# Nanobody mutations against an AlpA family regulator

The target is an AlpA family transcriptional regulator from Alphaproteobacteria.

Target sequence: MDHYSSADDQFLPARKVWERYGVTSMTLHRWLADTAKDFPAPHYIAKRRYWRLADLIAWEQARPRKAA

Starting nanobody sequence: ELQLVESGGGLVQAGGSLTVSCAASGRTDSINYMGWSRQAPGKERELVAGISRDGDAYYADTVKGRFTISRDNAKNTLYLQMNSLKPEDTAMYYCAAYVIDENGDERVYWGQGTQVTVSG

All structures and binding effects described here are computed, not measured.

## 1. E106D+R107G

E106D+R107G is predicted to weaken binding relative to the starting nanobody, our first reference. In the binder's CDR3 loop, E106 lies against target A14 and W18 and forms a salt bridge with R49, while R107 sits near the like-charged target R48. The mutant has no reliable placement. Aspartate may be too short to reach R49, or glycine may loosen the loop.

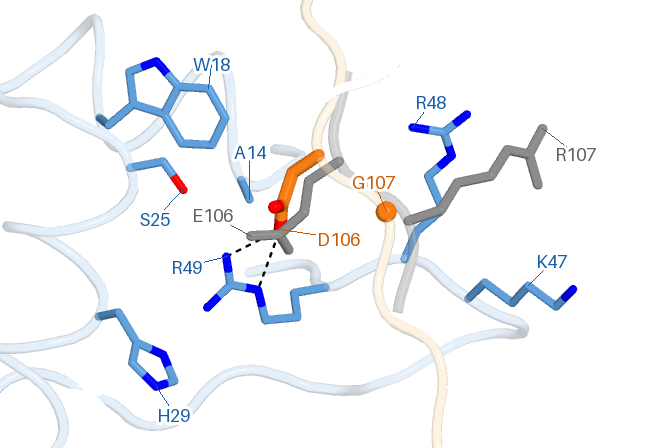
E106D+R107G near target A14, W18, R48 and R49, with old side chains in gray, new ones in orange and target residues in blue. In every panel, a dashed line is a polar contact in that particular model; the description keeps to bonds found in a majority of the models.

## 2. Y58I+E106D

Y58I+E106D comes out behind in the prediction. Y58, in CDR2, covers target helix residues M26, H29 and R30 and hydrogen-bonds to H29. Isoleucine has neither the ring nor the hydroxyl, and no convincing complex emerges. Suspicion falls on E106D, shared with the previous design, but it has a companion each time.

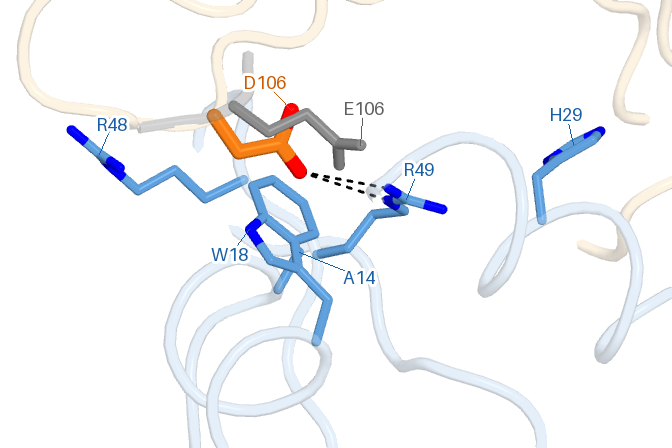
E106D beside target A14, W18 and R49.

## 3. D56T+I100V

D56T+I100V is expected to reduce affinity. Binder D56 only grazes target M26 and R30, whereas I100 in CDR3 rests on target W18. Valine is one carbon smaller and might cover that ring less well, although the mutant's position is too uncertain to tell.

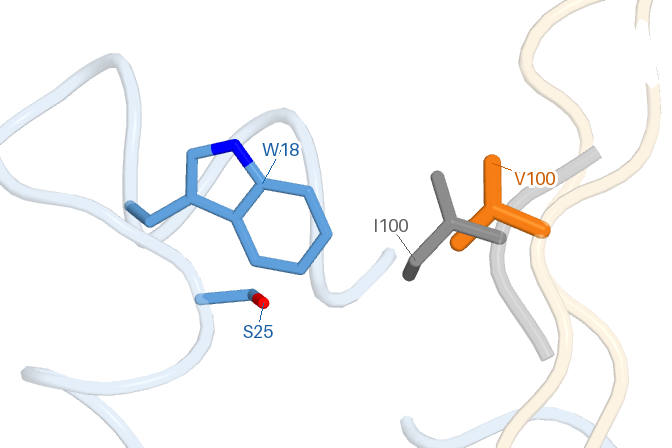
I100V overlaid on the reference pose, near target W18 and S25.

## 4. I100V+E106Q

I100V+E106Q gives a predicted loss. Both original side chains touch target W18, and glutamine keeps the length of E106 while giving up the charge that pairs with target R49. Thinner packing and a missing salt bridge are plausible causes, with no dependable pose to confirm either.

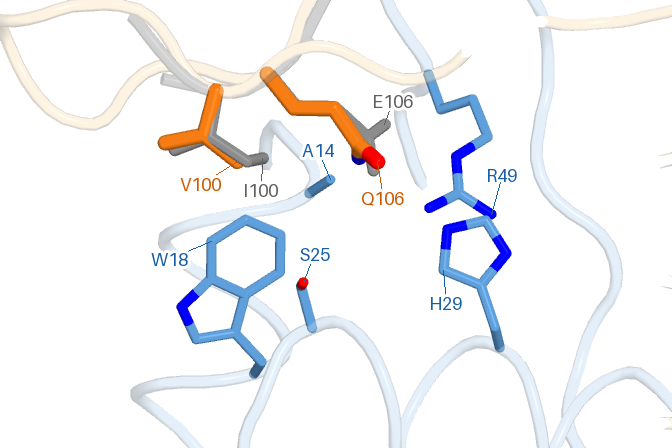
I100V+E106Q on the reference pose, with target A14, W18 and R49.

## 5. I100Y+E106Y

I100Y+E106Y is expected to hurt. Two bulky rings replace the side chains that share target W18, and the acid facing target R49 disappears again. The binder finds no clear placement, perhaps because of crowding, the lost charge or both.

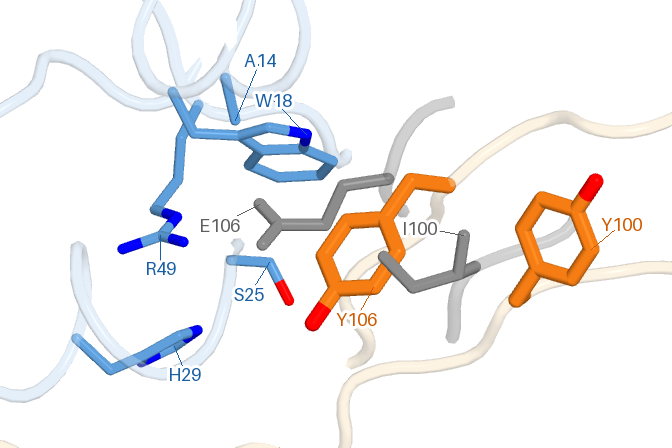
I100Y+E106Y superimposed on the reference pose, around target A14, W18 and R49.

## 6. R107M+Y109W

R107M+Y109W leaves predicted binding about the same. Methionine removes the positive charge beside target R48 and lies along K47 and R48, while W109 turns a glancing contact with target K47 into packing. Binder E106 also gains a hydrogen bond to target S25. These contacts look favorable and do not explain the flat result. The starting nanobody remains the reference.

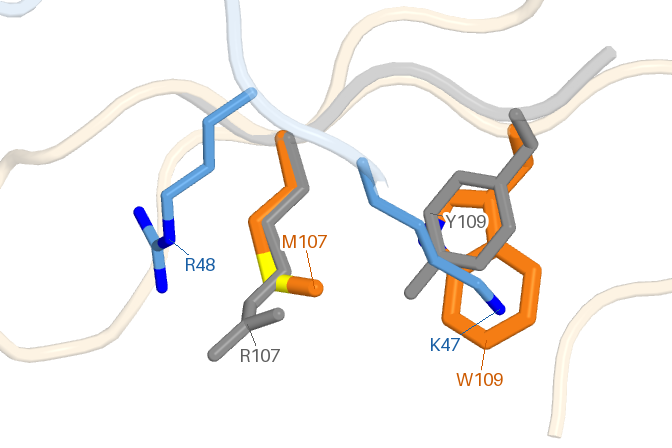
R107M+Y109W next to target K47 and R48.

## 7. D105T+Y109R

The prediction puts D105T+Y109R behind the reference. Threonine cannot reproduce the salt bridge from binder D105 to target R15, and arginine brings a positive charge to a position that brushes target K47. No trustworthy pose results, but both mutations make CDR3 more positive, which probably suits this basic surface poorly.

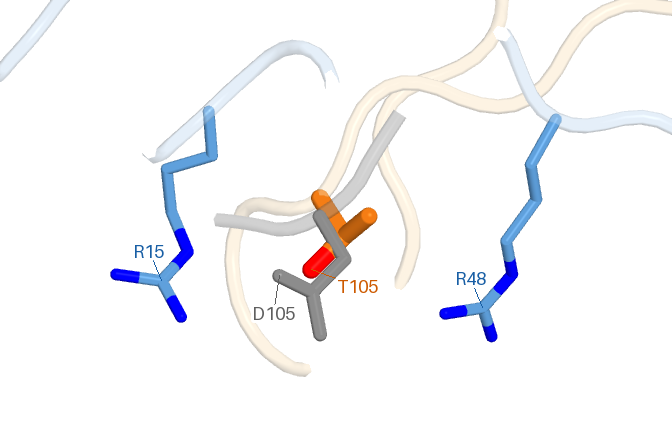
D105T placed on the reference pose, near target R15 and R48.

## 8. D56Q+R107W

D56Q+R107W is predicted to strengthen binding, and this design becomes the reference. Q56 settles against target M26, which aspartate hardly reaches. W107 replaces the like-charge pairing at target R48 with packing against K47 and R48, and binder D105 gains both packing and a salt bridge with R48. A broad, neutral indole is a good partner for long lysine and arginine side chains, though the gain could come from either mutation.

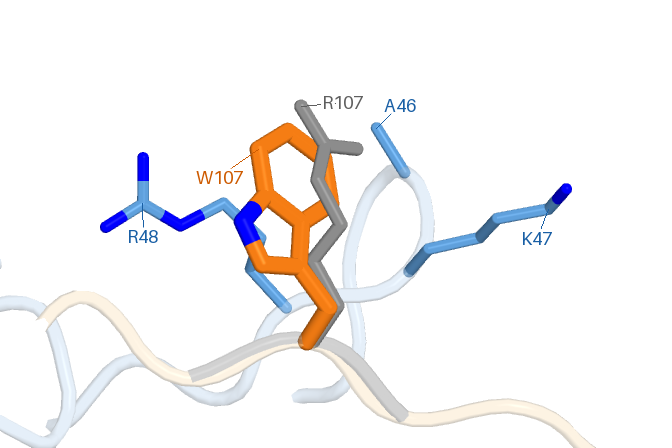
R107W alongside target A46, K47 and R48.

## 9. Q56D+W107K

Q56D+W107K brings a large predicted loss. It removes the glutamine on target M26 and the tryptophan on target K47 and R48, and the complex is no longer well defined. Renewed repulsion at binder position 107 may contribute. Charge is unlikely to be the whole story, since the starting nanobody holds a pose with arginine there and is otherwise identical.

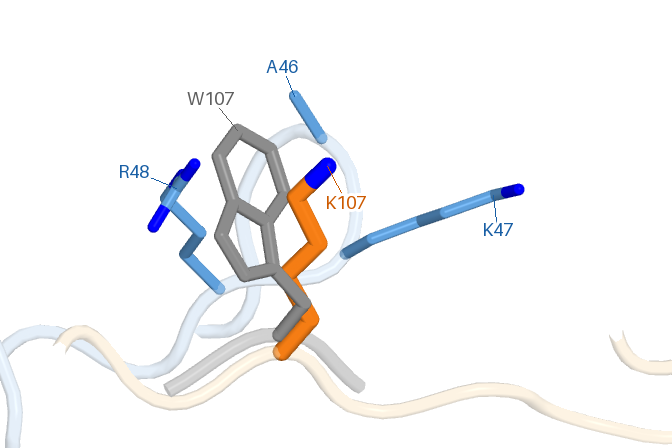
W107K with target A46, K47 and R48.

## 10. S52I+G104E

S52I+G104E is expected to reduce affinity. Binder position 52 touches target M26 as either serine or isoleucine. G104 only skims target R15 and W18, but its replacement puts a carboxylate near target E19. Elsewhere, binder D105 stops packing against target R48, and binder D61 loses its unfavorable proximity to target D34. The new repulsion is a plausible cost, suggesting that acids in CDR3 need precise placement.

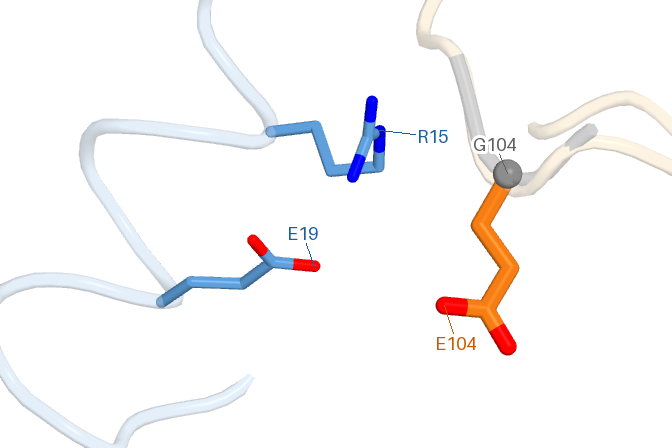
G104E near target R15 and E19.

## 11. S52K+V108P

S52K+V108P is predicted to weaken binding sharply. Binder V108 nestles against target Y44 and R49, and its backbone hydrogen-bonds to that of K47. Proline lacks an amide hydrogen and restricts the backbone, so it could disrupt this pairing. Lysine also adds bulk and charge where S52 meets target M26. Without a credible pose, both explanations stay open.

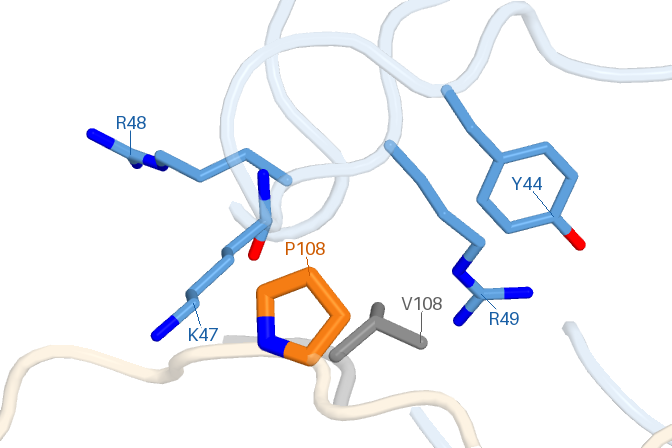
V108P overlaid on the reference pose, with target Y44, K47, R48 and R49.

## 12. G104I+D105P

G104I+D105P comes out far behind in the prediction. D105 bridges to both target R15 and R48 in the reference, and proline can pair with neither. G104 makes little contact, but its flexibility may help shape the loop. The mutant cannot be placed with confidence, consistent with lost charge pairing or a distorted CDR3.

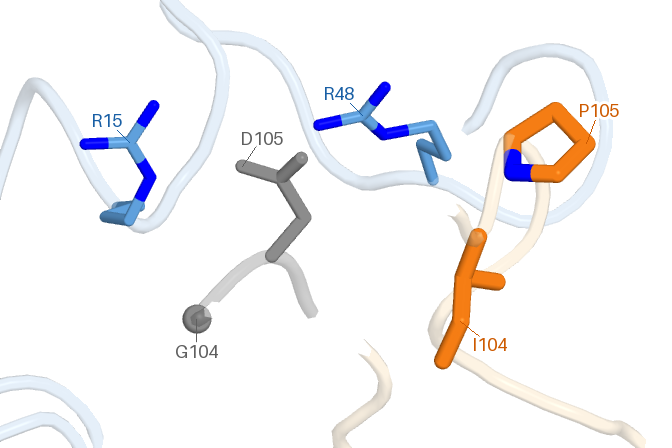
G104I+D105P on the reference pose, beside target R15 and R48.

## 13. Y58F+W107T

Y58F+W107T is expected to hurt. F58 keeps the packing on target H29 and R30 and adds M26 and A33, but loses the hydrogen bond to H29. T107 reaches target K47 without covering R48, and binder D105 also loses its packing on R48. Wider ring contact apparently fails to offset the missing hydroxyl, the reduced cover of R48 or both.

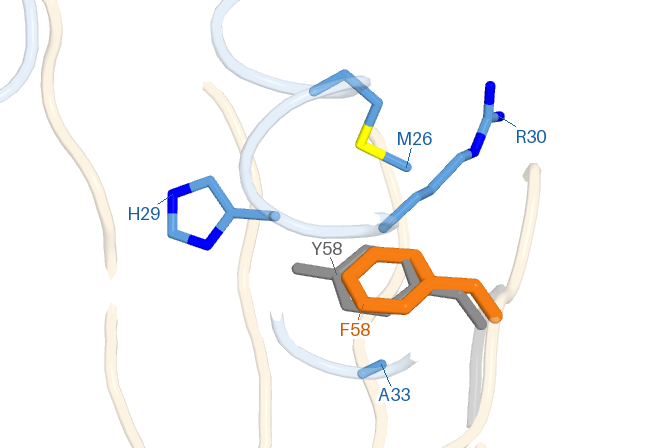
Y58F against target M26, H29, R30 and A33.

## 14. Y33Q+A57T

Y33Q+A57T is expected to enhance affinity, and both mutations pass into the reference. In CDR1, Y33 leans on target S25 and H29 and hydrogen-bonds to H29. Glutamine instead bonds to S25 and lies against M26 and H29.

T57 makes slight contact with target M26 and R30, where alanine has no steady contact. Binder Q56 gains a hydrogen bond to target R30, and D105 gains packing on target R15, so part of the benefit may be indirect.

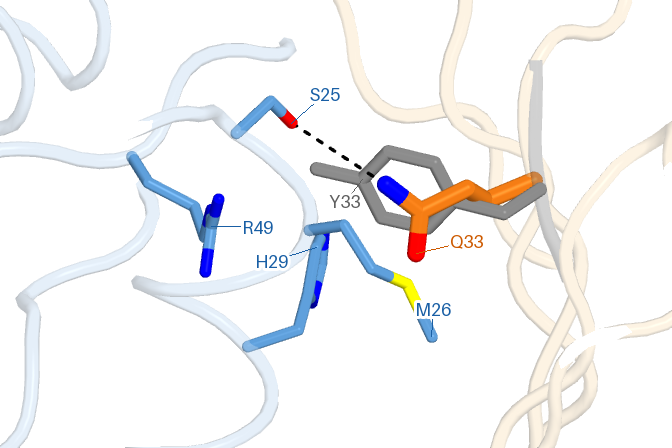
Y33Q among target S25, M26, H29 and R49.

## 15. Y98L+E106V

Y98L+E106V produces a large predicted loss. In the reference, binder Y98 sits against target H29 and R49, while E106 touches A14 and W18 and pairs with R49. The mutant adopts a different pose, with L98 on target Y21 and E60 and V106 on target W31, W59 and R63. Removing two partners of R49 together probably undermines the original site.

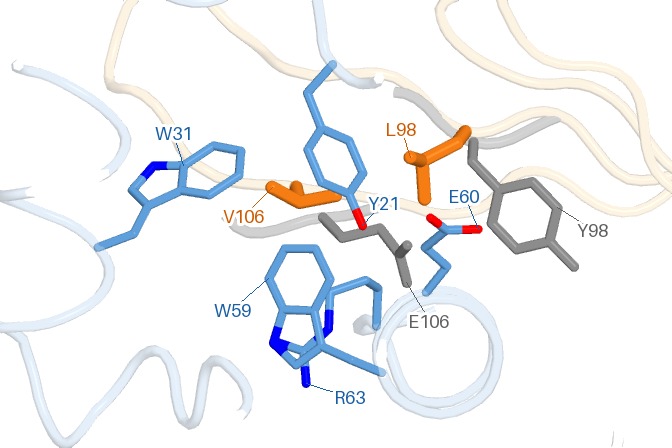
Y98L+E106V with the reference binder laid onto the new pose, near target Y21, W31, W59, E60 and R63.

## 16. Q33V+V99E

Q33V+V99E comes out ahead in the prediction and becomes the reference. V33 retains contact with target H29 but gives up M26 and the hydrogen bond to S25, which now bonds to binder N32. Position 99 has no steady target contact before or after. CDR1 may sit better, or the added acid may complement the basic target at a distance, but the contacts do not settle it.

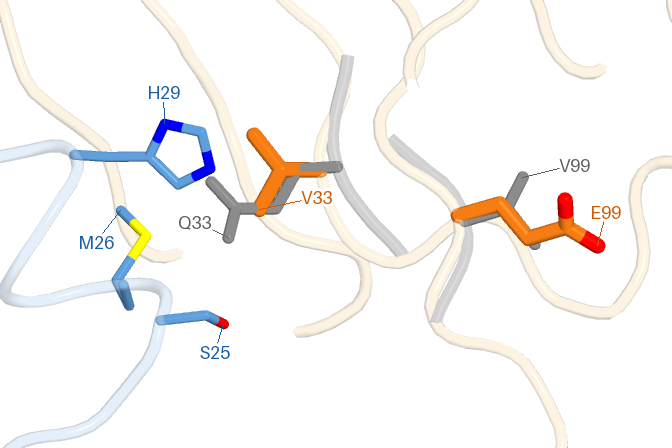
Q33V+V99E with target S25, M26 and H29.

## 17. Y98L+Y109F

Y98L+Y109F is expected to reduce affinity greatly. Leucine removes the ring lying against target H29 and R49, while phenylalanine takes only the hydroxyl from Y109, which now rests on target K47. No reliable pose remains. Both designs containing Y98L fall far behind, pointing to a need for that tyrosine, although the mutation is never tested alone.

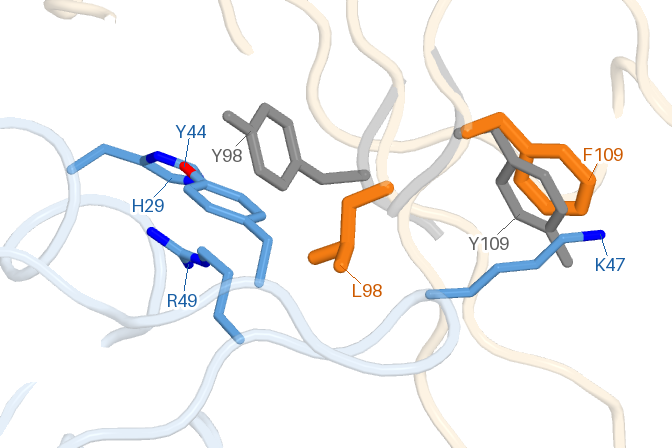
Y98L+Y109F superimposed on the reference pose, near target H29, Y44, K47 and R49.

## What the target wants from a binder

Design 16 is the best overall, with a large predicted gain over the start and a confidently modelled interface. It carries Y33V+D56Q+A57T+V99E+R107W.

Final sequence: ELQLVESGGGLVQAGGSLTVSCAASGRTDSINVMGWSRQAPGKERELVAGISRDGQTYYADTVKGRFTISRDNAKNTLYLQMNSLKPEDTAMYYCAAYEIDENGDEWVYWGQGTQVTVSG

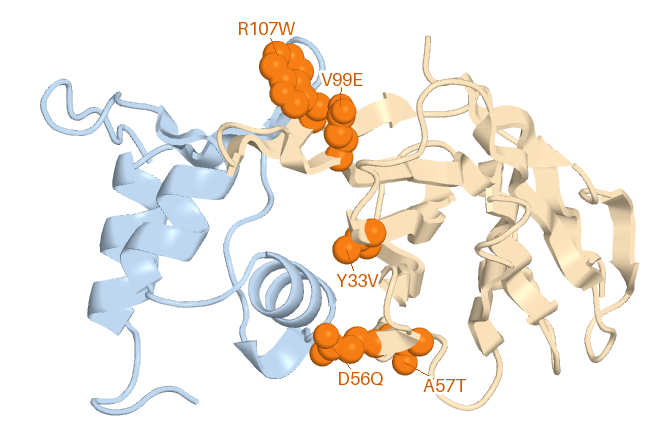
The final complex, with the target in pale blue, the binder in pale orange and side chains that differ from the start as orange spheres.

The predictions favor a CDR3 that meets the target's arginines with well-placed acids: D105 for R15 and R48, and the longer E106 for R49. Around these they favor aromatic or hydrophobic cover, with Y98 on target H29 and R49, I100 on W18, and W107 on K47 and R48. Binder V108 adds packing on target Y44 and R49 and a backbone bond to K47.

Along the target helix, the preferred design keeps Y58 for its ring and its hydrogen bond to H29, and places compact V33 against the same histidine. Neutral polar residues supply further hydrogen bonds, from N32 to target S25 and from Q56 and the T57 backbone to target R30. Framework residues L47, D61 and W110 also make contact but are never varied.

Because mutations come in pairs, these individual preferences remain inferences. The predictions argue against shortening or neutralizing the salt-bridging acids, trimming Y98, resizing I100, placing positive charge near target K47 and R48 or an acid near target E19, and putting proline into the contacting stretch of CDR3.